# Minibinder design against the lipoprotein DsbF

The starting design is a helical minibinder of 94 residues, modelled against the probable conserved lipoprotein DsbF from Kibdelosporangium. All structures here are computed, and each effect on binding is a judgement drawn from the predicted interface, with nothing measured.

Target sequence: MRLSATPESVRVPAKLNFTLKTLDGAEFNGASLAGKASVLWFWAPWCGECRRDADIVARTSKAYADKVAFVGIAGWDKPEAMRKFVAEYKLDGFPHVADVDDVLFRKARIKGVPTILFFRSDGTNTVHVGPITEEQLVAELDKLSQR

Starting binder sequence: GVYDMYERVGQLAGVDLERAREALRRIPVTEEYRLSHAAYEAFIDFAETRSEADRRRLLAVVRAIEDKADRMFALSNFYYAALALGIPDEALED

Folding the sequences together gives this model.
């Protein structure tokens, strides 16, 4: 009688179990983030605090590109306004999902923007509600990069 | 812009309702934003009284805002103000 190893199941976290279109019209499958350190940045085109955070989010996404996957989740407005925001604030360095039907905003229980979900490689997450300083964001990204 | 002025009112509402009301009075009421303006008035009233009647009036005005972006902008600002004031999340649920 030989012991056989039971295969471990890799589960997609519920909040990453989605398939939606990016602002460019490409399909984005949130399950592709499972097992990775990632950031979901929830924003809306009318959001002044999102506008003020945009530069640090863009710069840190580039600085941590090798270690942390960034995805923007745009909602609570029309796609035309979402695309304008990305172009104006030069956020095209990472994909942005257009959550036009509020599916992911509701699943993640987003009640205000900006809100950031920080996913660890084990599928657990922490949340930052409201605007974030560069120091705070770098500290969170450093934690994700060491796991 | 108009959104920046209302964002400021929401920020003040989480700190000092009298200052929030003063700031709101300084925003010219346009036809386009008449219901948004009324929603901020209703939120400040609710934040002062915490009454169910004022909560219902607030939600009714917010629901009457037809533009989704304008409506969600108001609700997001009210959420942050309510959080600062210790008002439960459930009070503003649709």

The binder sits mainly on target loops, using helices 1 and 5. From helix 1, Y3 rests on target W46, D4 forms a salt bridge with target R51, and Q11 hydrogen-bonds to target E49. Binder E7 pairs with target R52 and bonds to the backbone of target G48, close to the like-charged E49.

Along helix 5, binder K68 and M72 lie against target W76, and K68 also pairs with target D102. Binder F73 and S76 meet target W46, with S76 bonding to the backbone of target V113. Binder Y79 and Y80 cover a patch formed by target K111 to P114, V129 and G130. From helix 6, binder E93 makes a salt bridge with target K111.

Each candidate carries one or two binder substitutions and is compared with the reference, the best design up to that point.

1. Y79F is judged equivalent to the reference in predicted binding. On helix 5, the phenylalanine lies against target K111, G112 and V129, just as the tyrosine does. The ring appears to supply the contact, with the hydroxyl adding little. The starting design remains the reference.

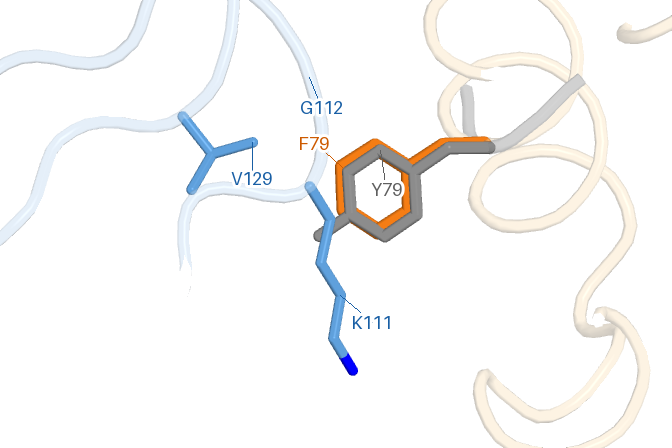
Y79F beside target K111, G112 and V129, with the old side chain in gray, the new one in orange and target residues in blue. Each close-up shows one of several predicted models, with close polar atoms joined by dashes; the text counts only contacts that most of the models share.

2. With V15T/Y79F, the binder's hold on the target is expected to stay about the same. Binder position 15, on helix 1, has no stable contact with the target as either valine or threonine, and F79 again keeps the tyrosine's contacts. Neither substitution is carried forward.

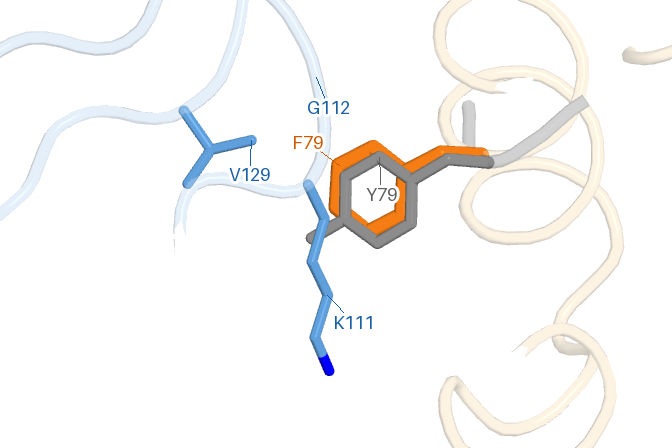
Y79F with target K111, G112 and V129.

3. The prediction for Y80F is greatly improved binding. The tyrosine on helix 5 hydrogen-bonds to the backbone of target G112, V113, P114 and G130. Phenylalanine gives up those bonds but still lies against G112, V113, V129 and G130. A buried hydroxyl must shed its water and find good bonding geometry, and here it may cost more than it returns. A plain ring seems to suit this surface of glycines and valines better. The candidate becomes the reference.

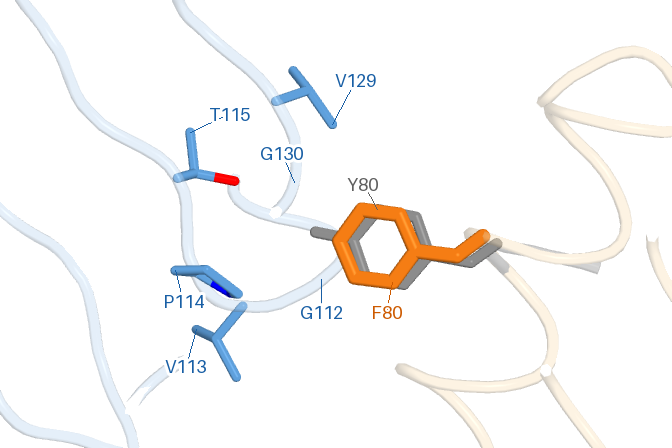
Y80F among target G112, V113, P114, T115, V129 and G130.

4. F80M leaves the binder no more or less sticky toward the target in the model. Methionine reaches the same target residues, G112, V113, V129 and G130, although neighbouring binder Y79 loses contact with V129. A long, flexible, nonpolar side chain can apparently stand in for the ring. The reference keeps F80.

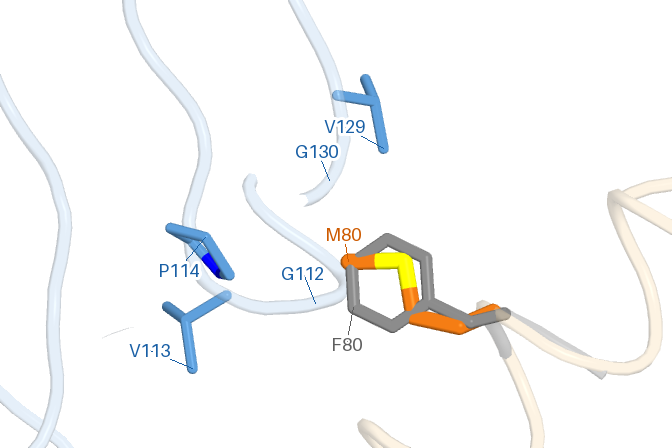
F80M among target G112, V113, P114, V129 and G130.

5. The computed outcome of E7T is a loss in engagement of the target. In the reference, this helix 1 glutamate lies against target G48 and bonds to its backbone. The shorter threonine makes no lasting contact, which suggests that reach matters here. Removing the negative charge near target E49 does not compensate, nor does a new bond from binder K68 to the backbone of target V100. E7 stays.

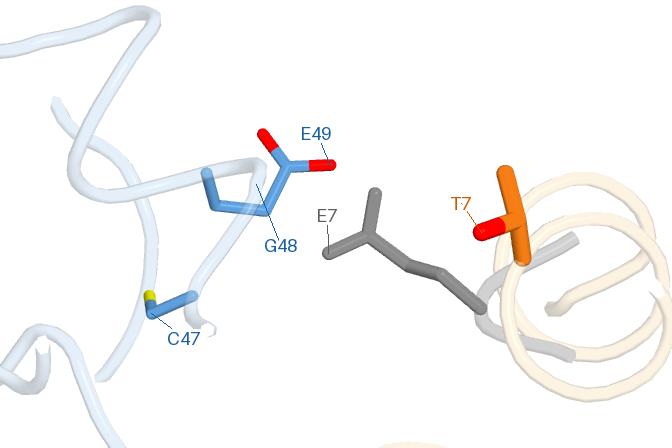
E7T near target C47, G48 and E49.

6. For S76H, the interface is predicted to bind no differently. Histidine on helix 5 keeps serine's contact with target W46 and its bond to the V113 backbone, and also leans against V113. Binder K68 gains its bond to target V100, while binder E7 and Q11 lose theirs to target G48 and E49, and E7 moves away from the like-charged E49. These changes may offset one another, and the G48 bond alone may not explain the E7T result. The reference is unchanged.

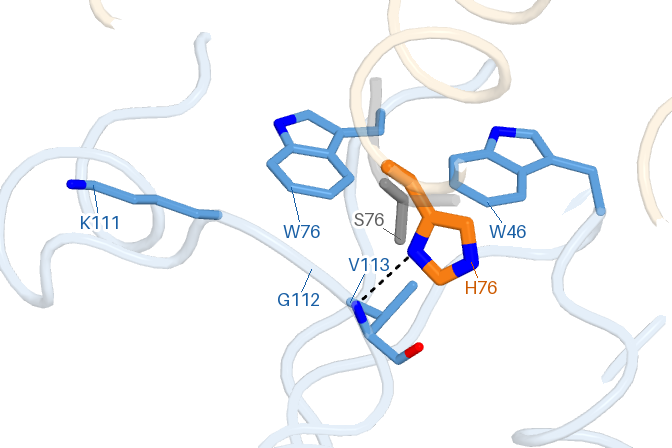
S76H with target W46, W76, K111, G112 and V113.

7. S76N/F80N is judged far worse than the reference in predicted binding. Binder N76 preserves the contact with target W46 and the bond to V113, but N80 holds none of phenylalanine's contacts with target G112, V113, V129 and G130. Binder E7, Q11 and K68 shift as they do with S76H. The likeliest cause is that a short, polar side chain at 80 leaves the nonpolar patch uncovered, though this candidate cannot separate the two substitutions. Both are dropped.

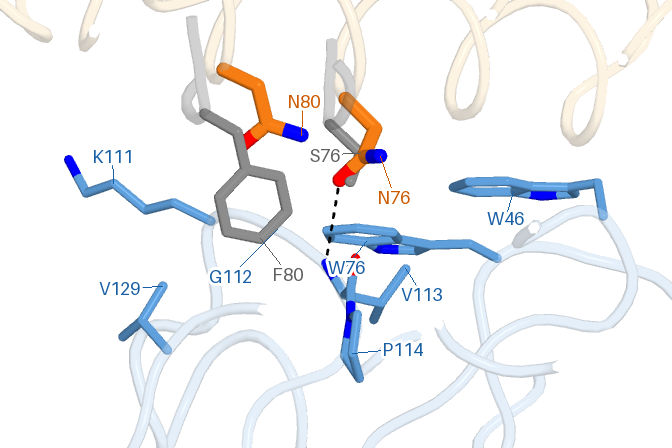
S76N/F80N with target W46, W76, K111, G112, V113, P114 and V129.

8. With F73L, the binder's hold is expected to tighten. Both side chains extend from helix 5 to rest on target W46, so the contacts do not explain the gain. One possibility is that a smaller residue fits more easily against a tryptophan that also meets binder Y3 and S76. The candidate becomes the reference, now carrying F73L/Y80F.

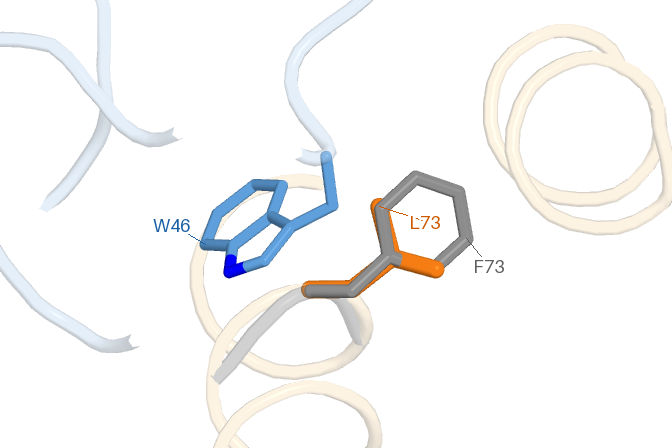
F73L against target W46.

9. The prediction for D89E is essentially unaltered binding. In the reference, this helix 6 aspartate forms a salt bridge with target K111, and glutamate does the same. The flexible lysine can probably accommodate either length of acidic side chain. The reference keeps D89.

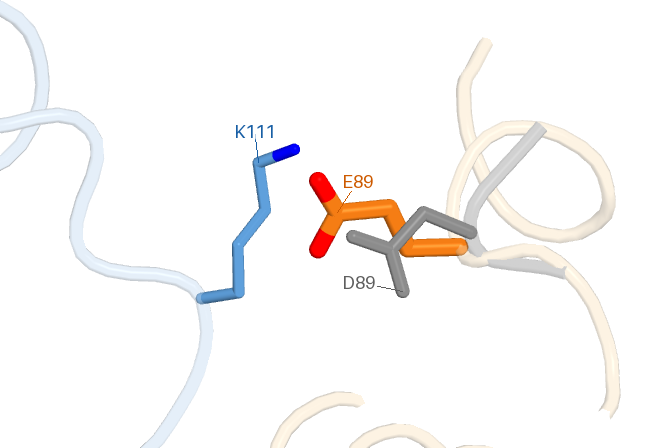
D89E beside target K111.

10. F80I makes the binder less sticky toward the target in the model. Isoleucine only grazes target V113, V129 and G130 and loses G112, and a new contact between binder L83 and target V129 does not make up for it. Being nonpolar is apparently not enough. Isoleucine is shorter than methionine and branches next to the backbone, so it probably cannot extend across the patch. F80 stays.

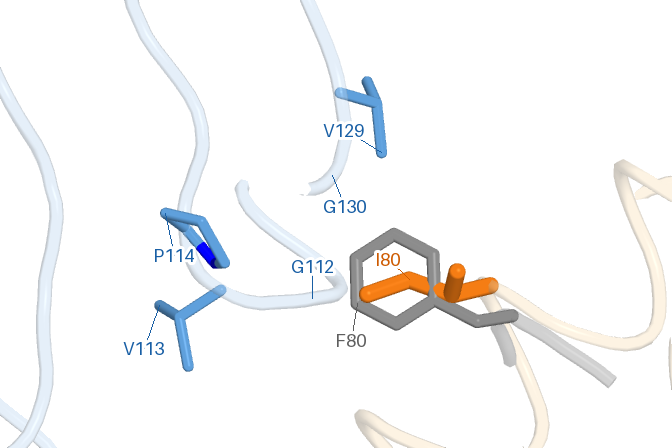
F80I among target G112, V113, P114, V129 and G130.

11. The computed outcome of L73S/D89E is an improvement in engagement. Serine still contacts target W46, binder E89 now only brushes target K111, and binder K68 gains the backbone bond to target V100. D89E alone makes no difference on the same reference, which points toward L73S, although serine is not tested alone. That reading fits the idea that less bulk suits the space beside W46. The candidate becomes the reference with both substitutions.

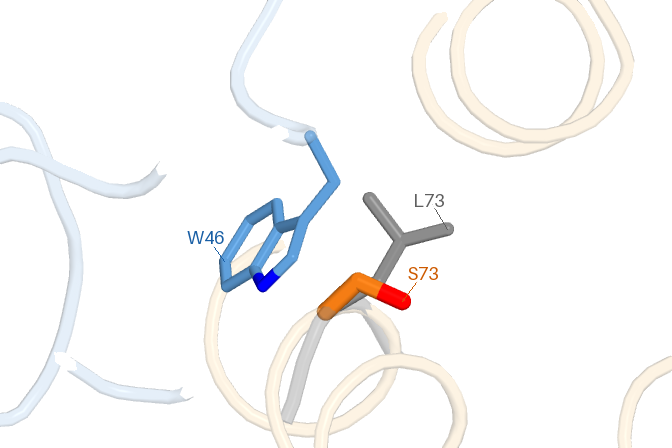
L73S against target W46.

12. For F80M on this new reference, the interface is predicted to bind no differently. Methionine again covers target G112, V113, V129 and G130, and binder Y79 again loses V129. The repeat supports the view that this patch needs nonpolar reach more than an aromatic ring. F80 is retained.

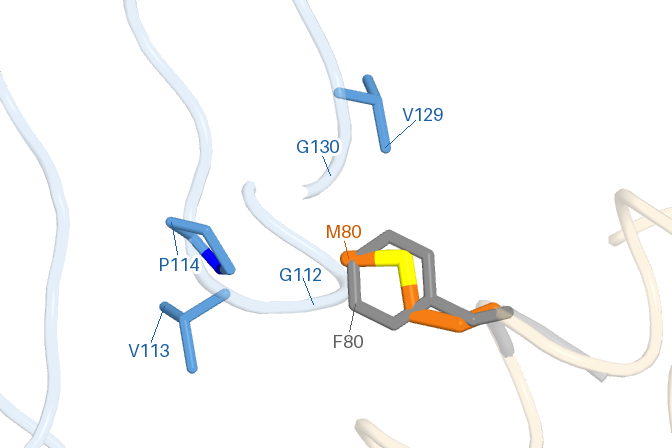
F80M with target G112, V113, P114, V129 and G130.

13. S76N is judged equivalent to the reference in predicted binding. Asparagine keeps the contact with target W46 and the bond to the V113 backbone and adds a contact with G112, while binder E93 loses its salt bridge to target K111. Serine, histidine and asparagine all make the V113 bond, which may be why they are interchangeable. The result also points to F80N as the main liability in candidate 7, though the reference has changed since then. S76 stays.

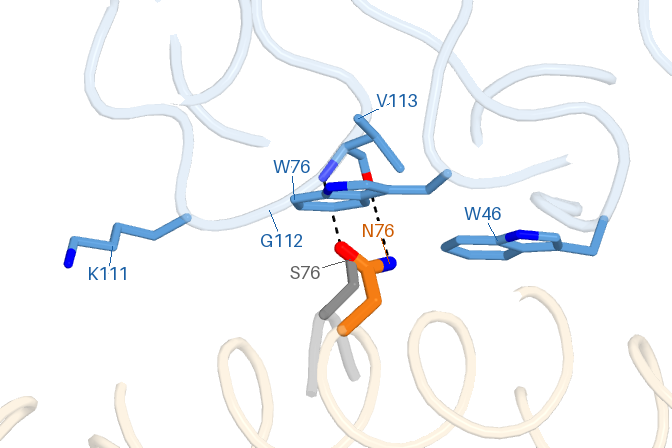
S76N with target W46, W76, K111, G112 and V113.

14. With L83I, the binder's hold is expected to stay much as it is. Leucine and isoleucine at this helix 5 position both make only glancing contact with target V129. At the edge of the interface, the branching of the side chain seems to matter little. The reference keeps L83.

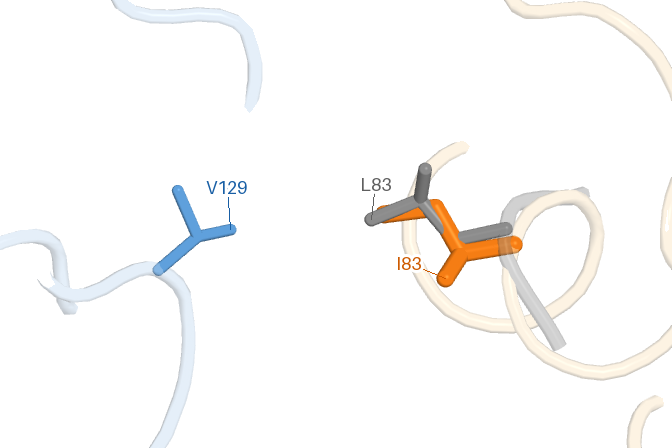
L83I near target V129.

15. The prediction for D4P/S73G is impaired binding. Proline removes the salt bridge from binder position 4 to target R51 and may also disturb helix 1. Glycine at 73 keeps only a faint contact with target W46 and tends to destabilise helices. Either substitution could account for the loss, and neither is tested alone or carried forward.

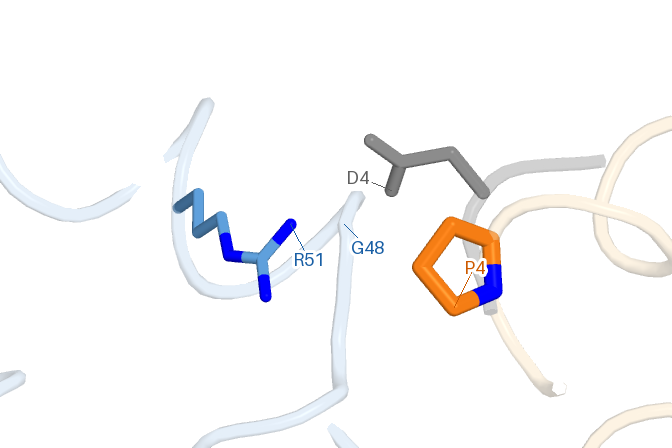
D4P near target G48 and R51.

The best design overall is candidate 11, which differs from the start by F73S/Y80F/D89E. Its interface is modelled with confidence, and its predicted binding is far better than that of the starting design.

Final binder sequence: GVYDMYERVGQLAGVDLERAREALRRIPVTEEYRLSHAAYEAFIDFAETRSEADRRRLLAVVRAIEDKADRMSALSNFYFAALALGIPEEALED

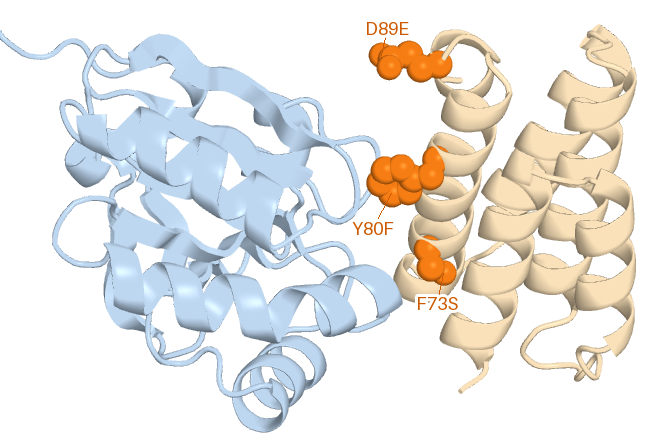
The whole final complex, with the target in pale blue, the binder in pale orange and the side chains that differ from the start as orange spheres.

## What the predictions favor

The clearest preference is at binder position 80, over target G112, V113, V129 and G130. The predictions favor a nonpolar side chain long enough to span the patch, either phenylalanine or methionine. Tyrosine and isoleucine are best avoided, and probably asparagine too.

Beside target W46, the predictions favor modest size at binder position 73. Leucine outperforms phenylalanine, and serine, together with D89E, does better still. Glycine may go too far, although it appears only alongside D4P. Binder position 76 accepts serine, histidine or asparagine, all polar residues that bond to the target V113 backbone.

On helix 1, the predictions favor the long glutamate over threonine at position 7, where it reaches target G48 and, in the final design, R52. Keeping D4 opposite target R51 is the cautious choice. Binder position 79 takes tyrosine or phenylalanine, 83 leucine or isoleucine, and 89 either acidic residue. Binder Y3, Q11, K68, M72 and E93 complete the modelled interface, but they are never varied, so their requirements remain open.